# Fitting a minibinder to a GntR-type repressor domain

A methionine projected from a helix of the target, offering a long, flexible, nonpolar side chain for a partner to lean against. The target was the GntR-type helix-turn-helix domain of the probable D-xylose utilization operon transcriptional repressor from Paenarthrobacter nicotinovorans. All structures and outcomes here were computed, and none was tested experimentally.

Target sequence: TTVASQVRDFIVMEIAQGRLPLGAPVREMEIAAQLGTSQTPVREAFRELAALGLLESRIHVGTRVRQL

Starting 92-residue minibinder: NEEATSLINLISQLLGVVQDVKDNEKDPYQKVAKLRFLLRIIILLKGRLVEEVEENVEDEKEKEENFKIVEEISKKIEFFQKVLAEAEKKVQ

Structure prediction before any mutation:
């Protein structure tokens, strides 16, 4: 279990339980601060979650929870 | 394999959330919405788990054990898909 996988699991549970709504912005620095970690593992988690289809990133718009 | 174990634990936690919605969500529209949403997440994670096992678990006994767990997850998904179908009838 890496720090990045812990960040991923945290975000998935926030989404699943409705604390992070569909379409809501997700900011790397805010997640890092909340979990007490650097932005690097958060960025890695974001990439994994985007590849999974749970987050989407749009240039100049940012990262959001994907509308499923 | 640590990543496969992590994914299994996450899916198990989510199945617990689905069970809670099944048992405790009384708004029929919210129940349908939550079940659809949660099952979608679980199905995506199962896909990732299968990829992880296929790509990164080399020991054949461990691979077999992980695929048995995938099969158990699949059966639970099927069960909750039936729960969703019943909930959908109530909002139609």
């Amino acid at each position: 279990t890496t720090v990045a996988s812990q960040v991923r699991d945290f975000i998935v549970m926030e989404i699943a339980q409705g604390r992070l709504p569909l379409g809501a912005p997700v900011r790397e620095m805010e997640i890092a601060a909340q979990l007490g970690t650097s932005q690097t593992p958060v960025r890695e988690a974001f990439r994994e979650l985007a590849a999974l289809g749970l987050l989407e990133s749009r240039i100049h718009v940012g990262t959001r929870v994907r509308q499923l | 394999n640590e990543e496969a174990t992590s994914l299994i634990n996450l899916i198990s936690q989510l199945l617990g959330v689905v069970q809670d919605v099944k048992d405790n969500e009384k708004d029929p529209y919210q129940k349908v919405a939550k079940l659809r949403f949660l099952l979608r997440i679980i199905i995506l994670l199962k896909g990732r788990l299968v990829e992880e096992v296929e790509e990164n678990v080399e020991d054949e006994k461990e691979k077999e054990e992980n695929f048995k767990i995938v099969e158990e997850i699949s059966k639970k998904i099927e069960f909750f898909q039936k729960v969703l179908a019943e909930a959908e009838k109530k909002v139609q």

That methionine, target M13, met binder L10, Q13 and L14 on helix 1, while binder E3 and S6 made polar contacts around target R8. The binder's helix 2 covered target A16 and several leucines. All mutations below were in the binder.

## Trial 1: L44T + E72Q + F80Y

L44T + E72Q + F80Y ranked about level with the start, which remained the current lead. On helix 2, leucine 44 had rested against target L54, whereas the smaller threonine met L52. Positions 72 and 80, on helix 3, had no lasting target contact before or after.

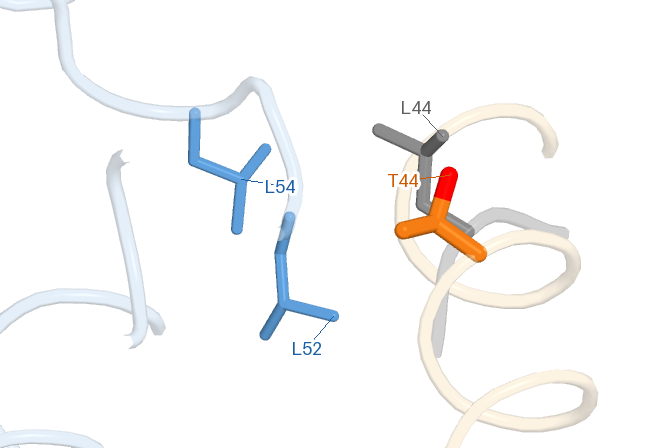
L44T beside target L52 and L54, with the old side chain gray, the new one orange and target residues blue. In every panel, a dashed line is a polar contact in that particular model; some don't hold up in repeat predictions, and the text doesn't count them.

## Trial 2: E3Q + F37Q + I41F

E3Q + F37Q + I41F ranked far lower and was dropped. The variant could not be placed reliably, leaving only the old contacts as clues. E3Q removed the charge paired with target R8, F37Q made polar a side chain that had met target I15, A16, L22 and L68, and I41F added bulk opposite A16. Any of these could have been responsible.

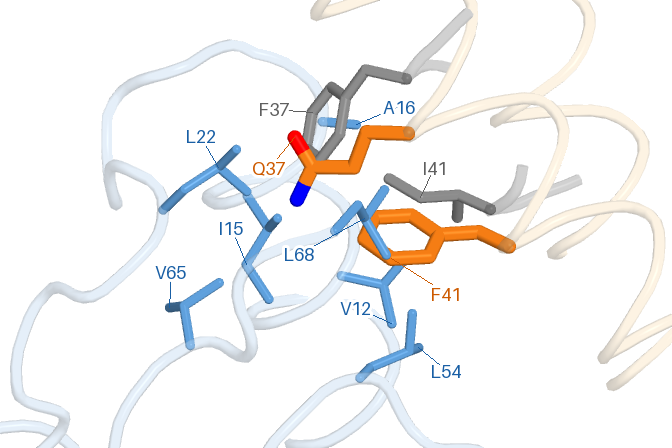
F37Q and I41F with target V12, I15, A16, L22, L54, V65 and L68.

## Trial 3: E2A + R40H + E64A

With E2A + R40H + E64A, the modelled interface improved slightly, and this became the current lead. Alanine 2 gave up a hydrogen bond to the backbone of target T1. On helix 2, histidine 40 lay against target L68 as arginine had, while position 64 on helix 3 stayed out of contact. Binder V17 also gained contact with target Q17. No single mutation could be credited.

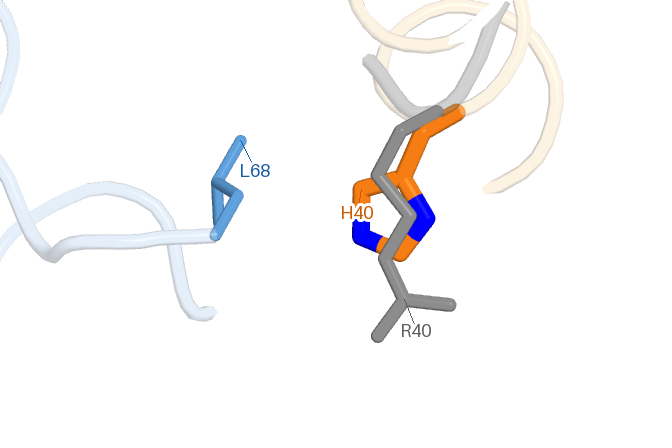
R40H beside target L68.

## Trial 4: L10I + L38Q + I41Y

The calculation strongly disfavored L10I + L38Q + I41Y, so the current lead stood. Binder L10 had covered target D9, V12 and M13, with L38 against target A16 and I41 against L54. No dependable arrangement emerged for the variant. Branching nearer the backbone at 10, an amide at 38 or a large ring at 41 might each have spoiled this mostly nonpolar fit.

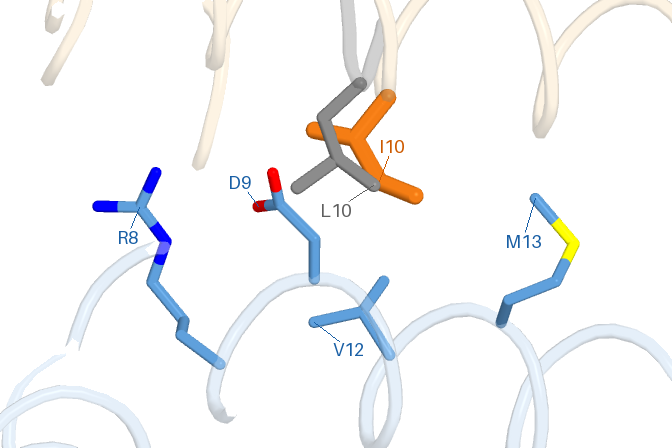
L10I with target R8, D9, V12 and M13.

## Trial 5: S6H + Q13L + F37M

Predicted affinity was far lower for S6H + Q13L + F37M, which was discarded. Binder S6 had touched target T1 and hydrogen-bonded to R8, Q13 had lain against target M13, and F37 had met target I15, L22 and L68. Histidine may have been too large for serine's place, but the new pose was too uncertain to tell.

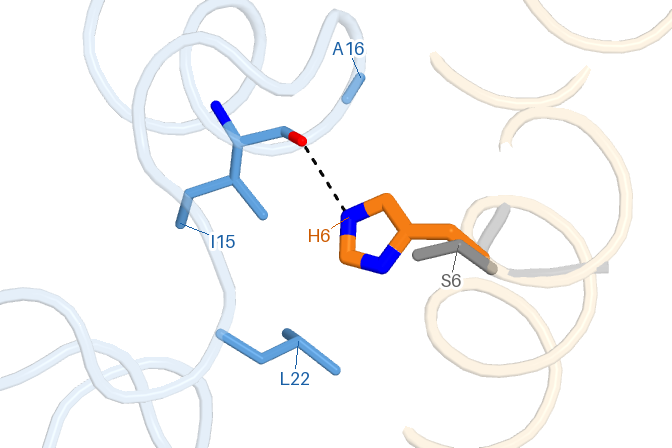
S6H with target I15, A16 and L22, the old binder superimposed on the new pose.

## Trial 6: L44T

L44T alone ranked slightly higher and joined the current lead. Leucine had only grazed target L52 in this background, whereas threonine settled against it, perhaps helped by its branch close to the backbone. The same mutation had brought no net gain in trial 1, with different companions and a different parent.

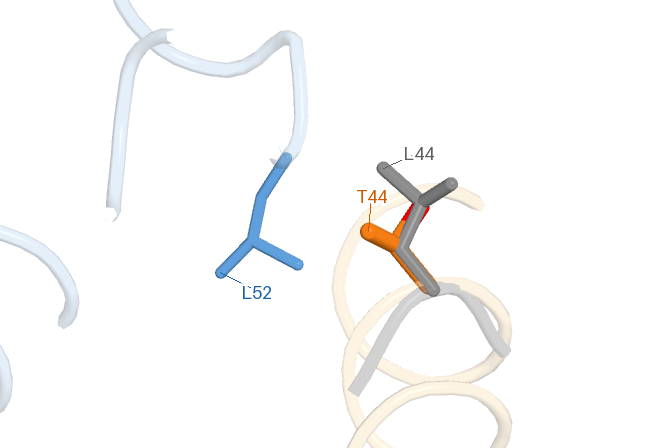
L44T beside target L52.

## Trial 7: L38M

L38M made the modelled interaction much weaker and was not kept. Both side chains reached target A16 from helix 2, but binder F37 lost its contact with A16, and binder R48 lost target L52. Methionine is hydrophobic like leucine, yet longer and unbranched, so shape probably mattered to how the helix sat.

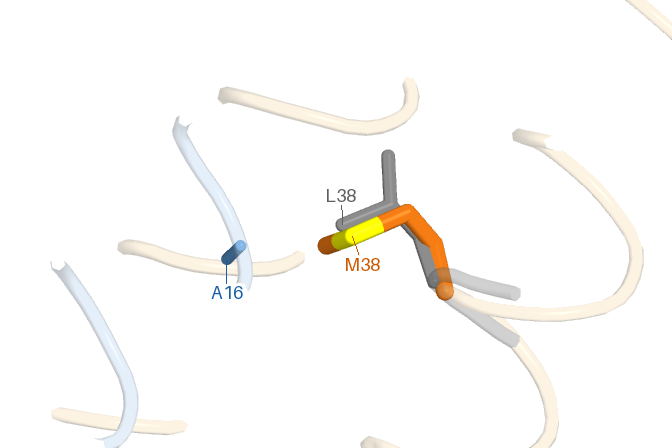
L38M beside target A16.

## Trial 8: E3Q + L10Y + I41M

E3Q + L10Y + I41M ranked far below the current lead and was set aside. Binder E3 had formed a salt bridge with target R8, L10 had covered target D9, V12 and M13, and I41 had skimmed the patch around target A16. Without a trustworthy new pose, lost charge, crowding by tyrosine and altered shape at 41 all remained plausible causes.

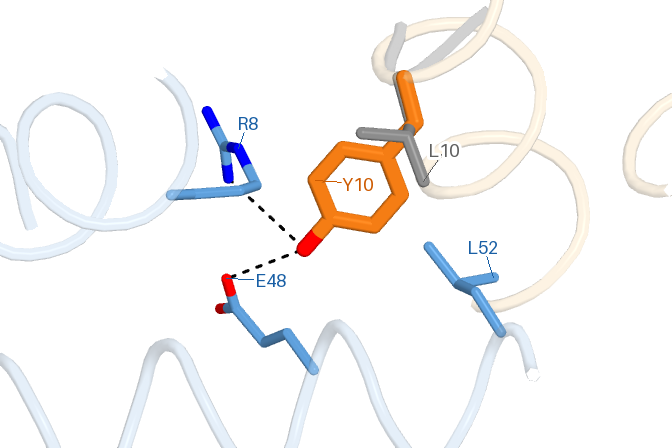
L10Y with target R8, E48 and L52, the old binder superimposed on the new pose.

## Trial 9: Q13Y

With Q13Y, the modelled interface deteriorated sharply, so glutamine stayed. It had lain against target M13 from helix 1, while the tyrosine variant found no convincing placement. Aromatic rings often pair well with methionine, but this spot may have lacked room for a broad, rigid group.

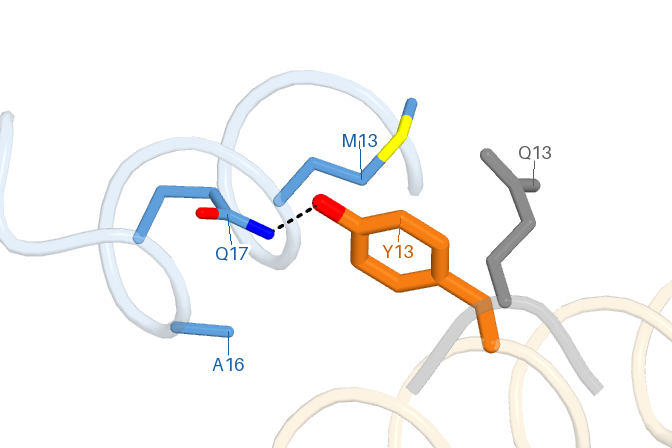
Q13Y with target M13, A16 and Q17.

## Trial 10: E3Y + L7D + V17Y

E3Y + L7D + V17Y was heavily disfavored by the calculation and went no further. Along helix 1, tyrosine 3 met target T1, while aspartate 7 took over both the salt bridge to target R8 and the unfavorable closeness to target E48. Tyrosine 17 replaced valine's light contacts by pressing against target A16 and Q17 and hydrogen-bonding to the A16 backbone.

However, binder L10 and L14 both lost target M13, and S6 lost its hydrogen bond to target D9. Those losses plausibly outweighed the additions.

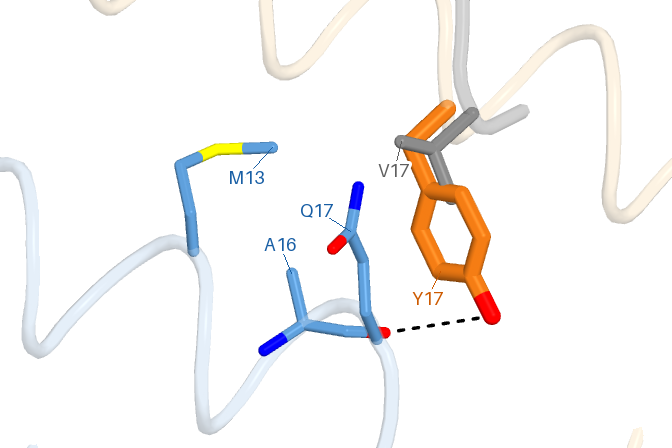
V17Y with target M13, A16 and Q17.

## Trial 11: S6A

S6A lowered predicted affinity and was rejected. From helix 1, serine had hydrogen-bonded to target R8 and D9, which alanine merely brushed. Binder R48 also slipped off target L52. Since the mutation removed only a hydroxyl, that group's polar contacts were probably useful.

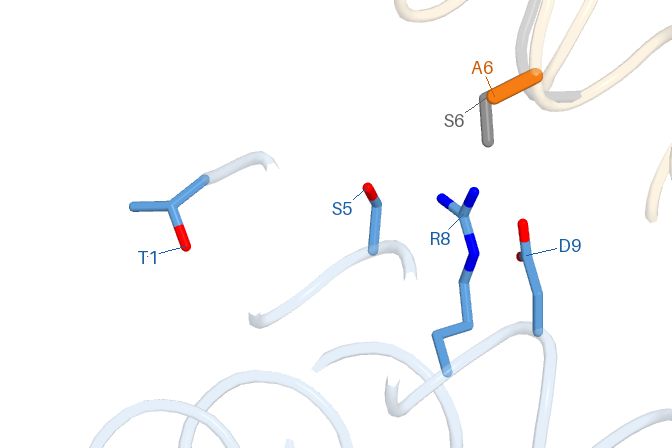
S6A with target T1, S5, R8 and D9.

## Trial 12: L45V

L45V left the ranking essentially unchanged and was not adopted. Shortening this helix 2 residue removed faint contacts with target V12 and L52. Binder S6 lost its bond to target R8, F37 lost target A16, and R48 left target L52 and neared the similarly charged R8. These contacts did not explain the even result.

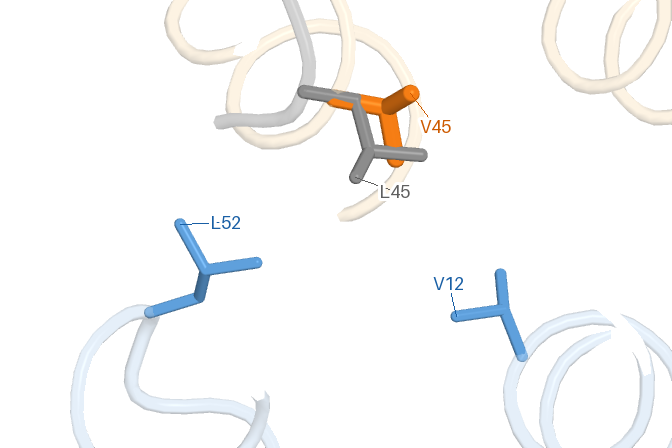
L45V with target V12 and L52.

## Trial 13: H40A

The modelled interaction became slightly weaker with H40A, so histidine was retained. Alanine could not reach target L68, and binder F37 lost target A16, although binder E3 gained a hydrogen bond to target S5. Covering L68 appeared to be worth a little.

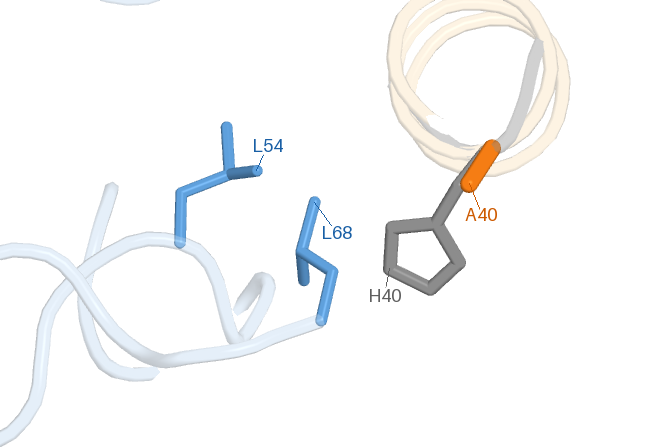
H40A with target L54 and L68.

## Trial 14: Q13R + F37L + T44I

Q13R + F37L + T44I ranked higher and became the current lead. Arginine 13 kept the contact with target M13, presumably through its flexible carbon chain. Leucine 37 retained target I15 but gave up A16, L22 and L68, while isoleucine 44 spanned target L52 and L54. Binder S6 lost its bond to target D9. Fuller nonpolar coverage at 44 may have helped, but no variant isolated it.

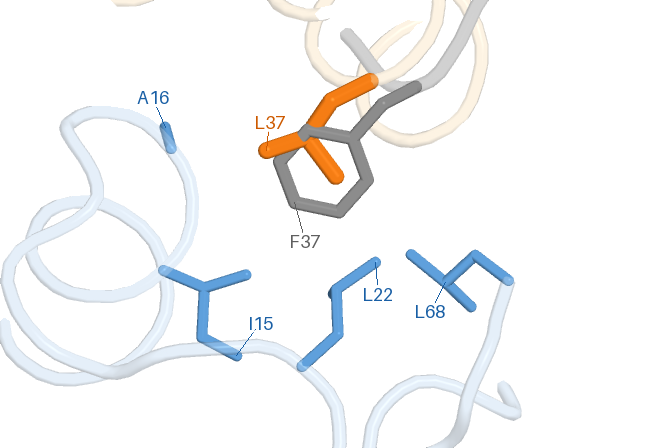
F37L with target I15, A16, L22 and L68.

## Trial 15: I44A + G47N + V53I

Predicted affinity hardly moved with I44A + G47N + V53I, and the current lead stayed. Alanine 44 lost target L54 and only skimmed L52, while positions 47 and 53, also on helix 2, made no persistent target contact. Binder V17 lost target Q17, but binder I41 and L45 picked up L54 and L52 respectively, perhaps compensating for the smaller residue.

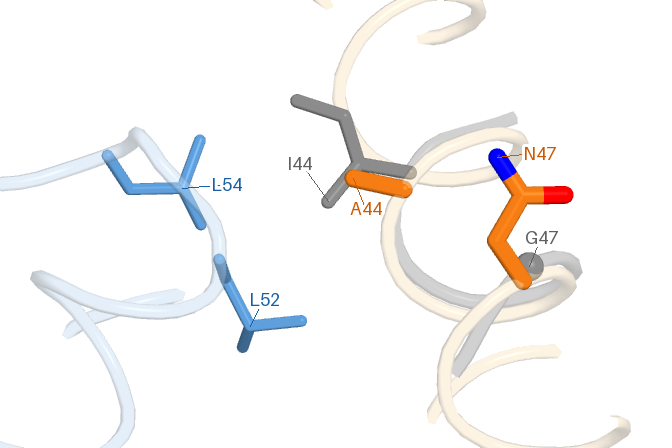
I44A and G47N with target L52 and L54.

## Trial 16: I41L

The calculation had no clear preference for I41L, so isoleucine remained. Leucine kept target A16 and added L54. Binder S6 and L7 gained contacts with target T1 and R8 respectively, and binder R48 formed a salt bridge with target E48, while V17 lost target Q17. Extra contacts did not translate into a higher rank.

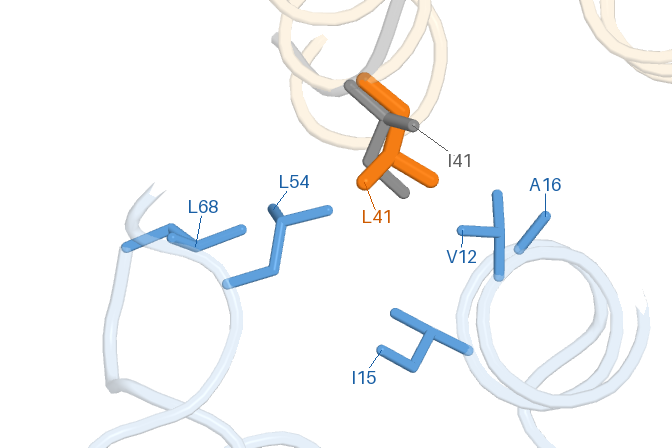
I41L with target V12, I15, A16, L54 and L68.

## The final design

The design from trial 14 was best overall and ranked far above the start. Relative to that sequence, it carried E2A + Q13R + F37L + R40H + L44I + E64A, and its interface was predicted with confidence.

Final sequence: NAEATSLINLISRLLGVVQDVKDNEKDPYQKVAKLRLLLHIIIILKGRLVEEVEENVEDEKEKAENFKIVEEISKKIEFFQKVLAEAEKKVQ

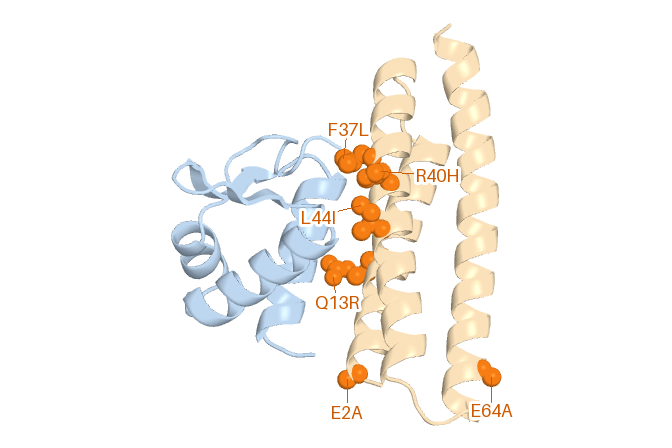
The whole final complex, with the target pale blue, the binder pale orange and side chains that differ from the start as orange spheres.

## What this target wants from a binder

The predictions favored a closely fitted aliphatic core, with binder L10 and L14 over target V12 and M13, and binder L38 and I41 against target A16. Leucine was strongly preferred to methionine at 38, while 41 accepted isoleucine or leucine. Aromatic residues at 10, 17 or 41 appeared only in heavily disfavored combinations, making them suspect without establishing individual blame.

At the polar end, the calculation favored serine at binder position 6, hydrogen-bonded to target R8. Every lead also kept binder E3 paired with R8, though that charge was never tested alone. Beside target M13, flexible glutamine or arginine suited position 13, and tyrosine was the residue to avoid.

The edges appeared more forgiving. The top-ranked design placed leucine 37 on target I15, histidine 40 on L68 and isoleucine 44 across L52 and L54, although smaller residues were tolerated at 44. Overall, the predictions favored adjusting these edges while preserving the fit around target M13 and A16.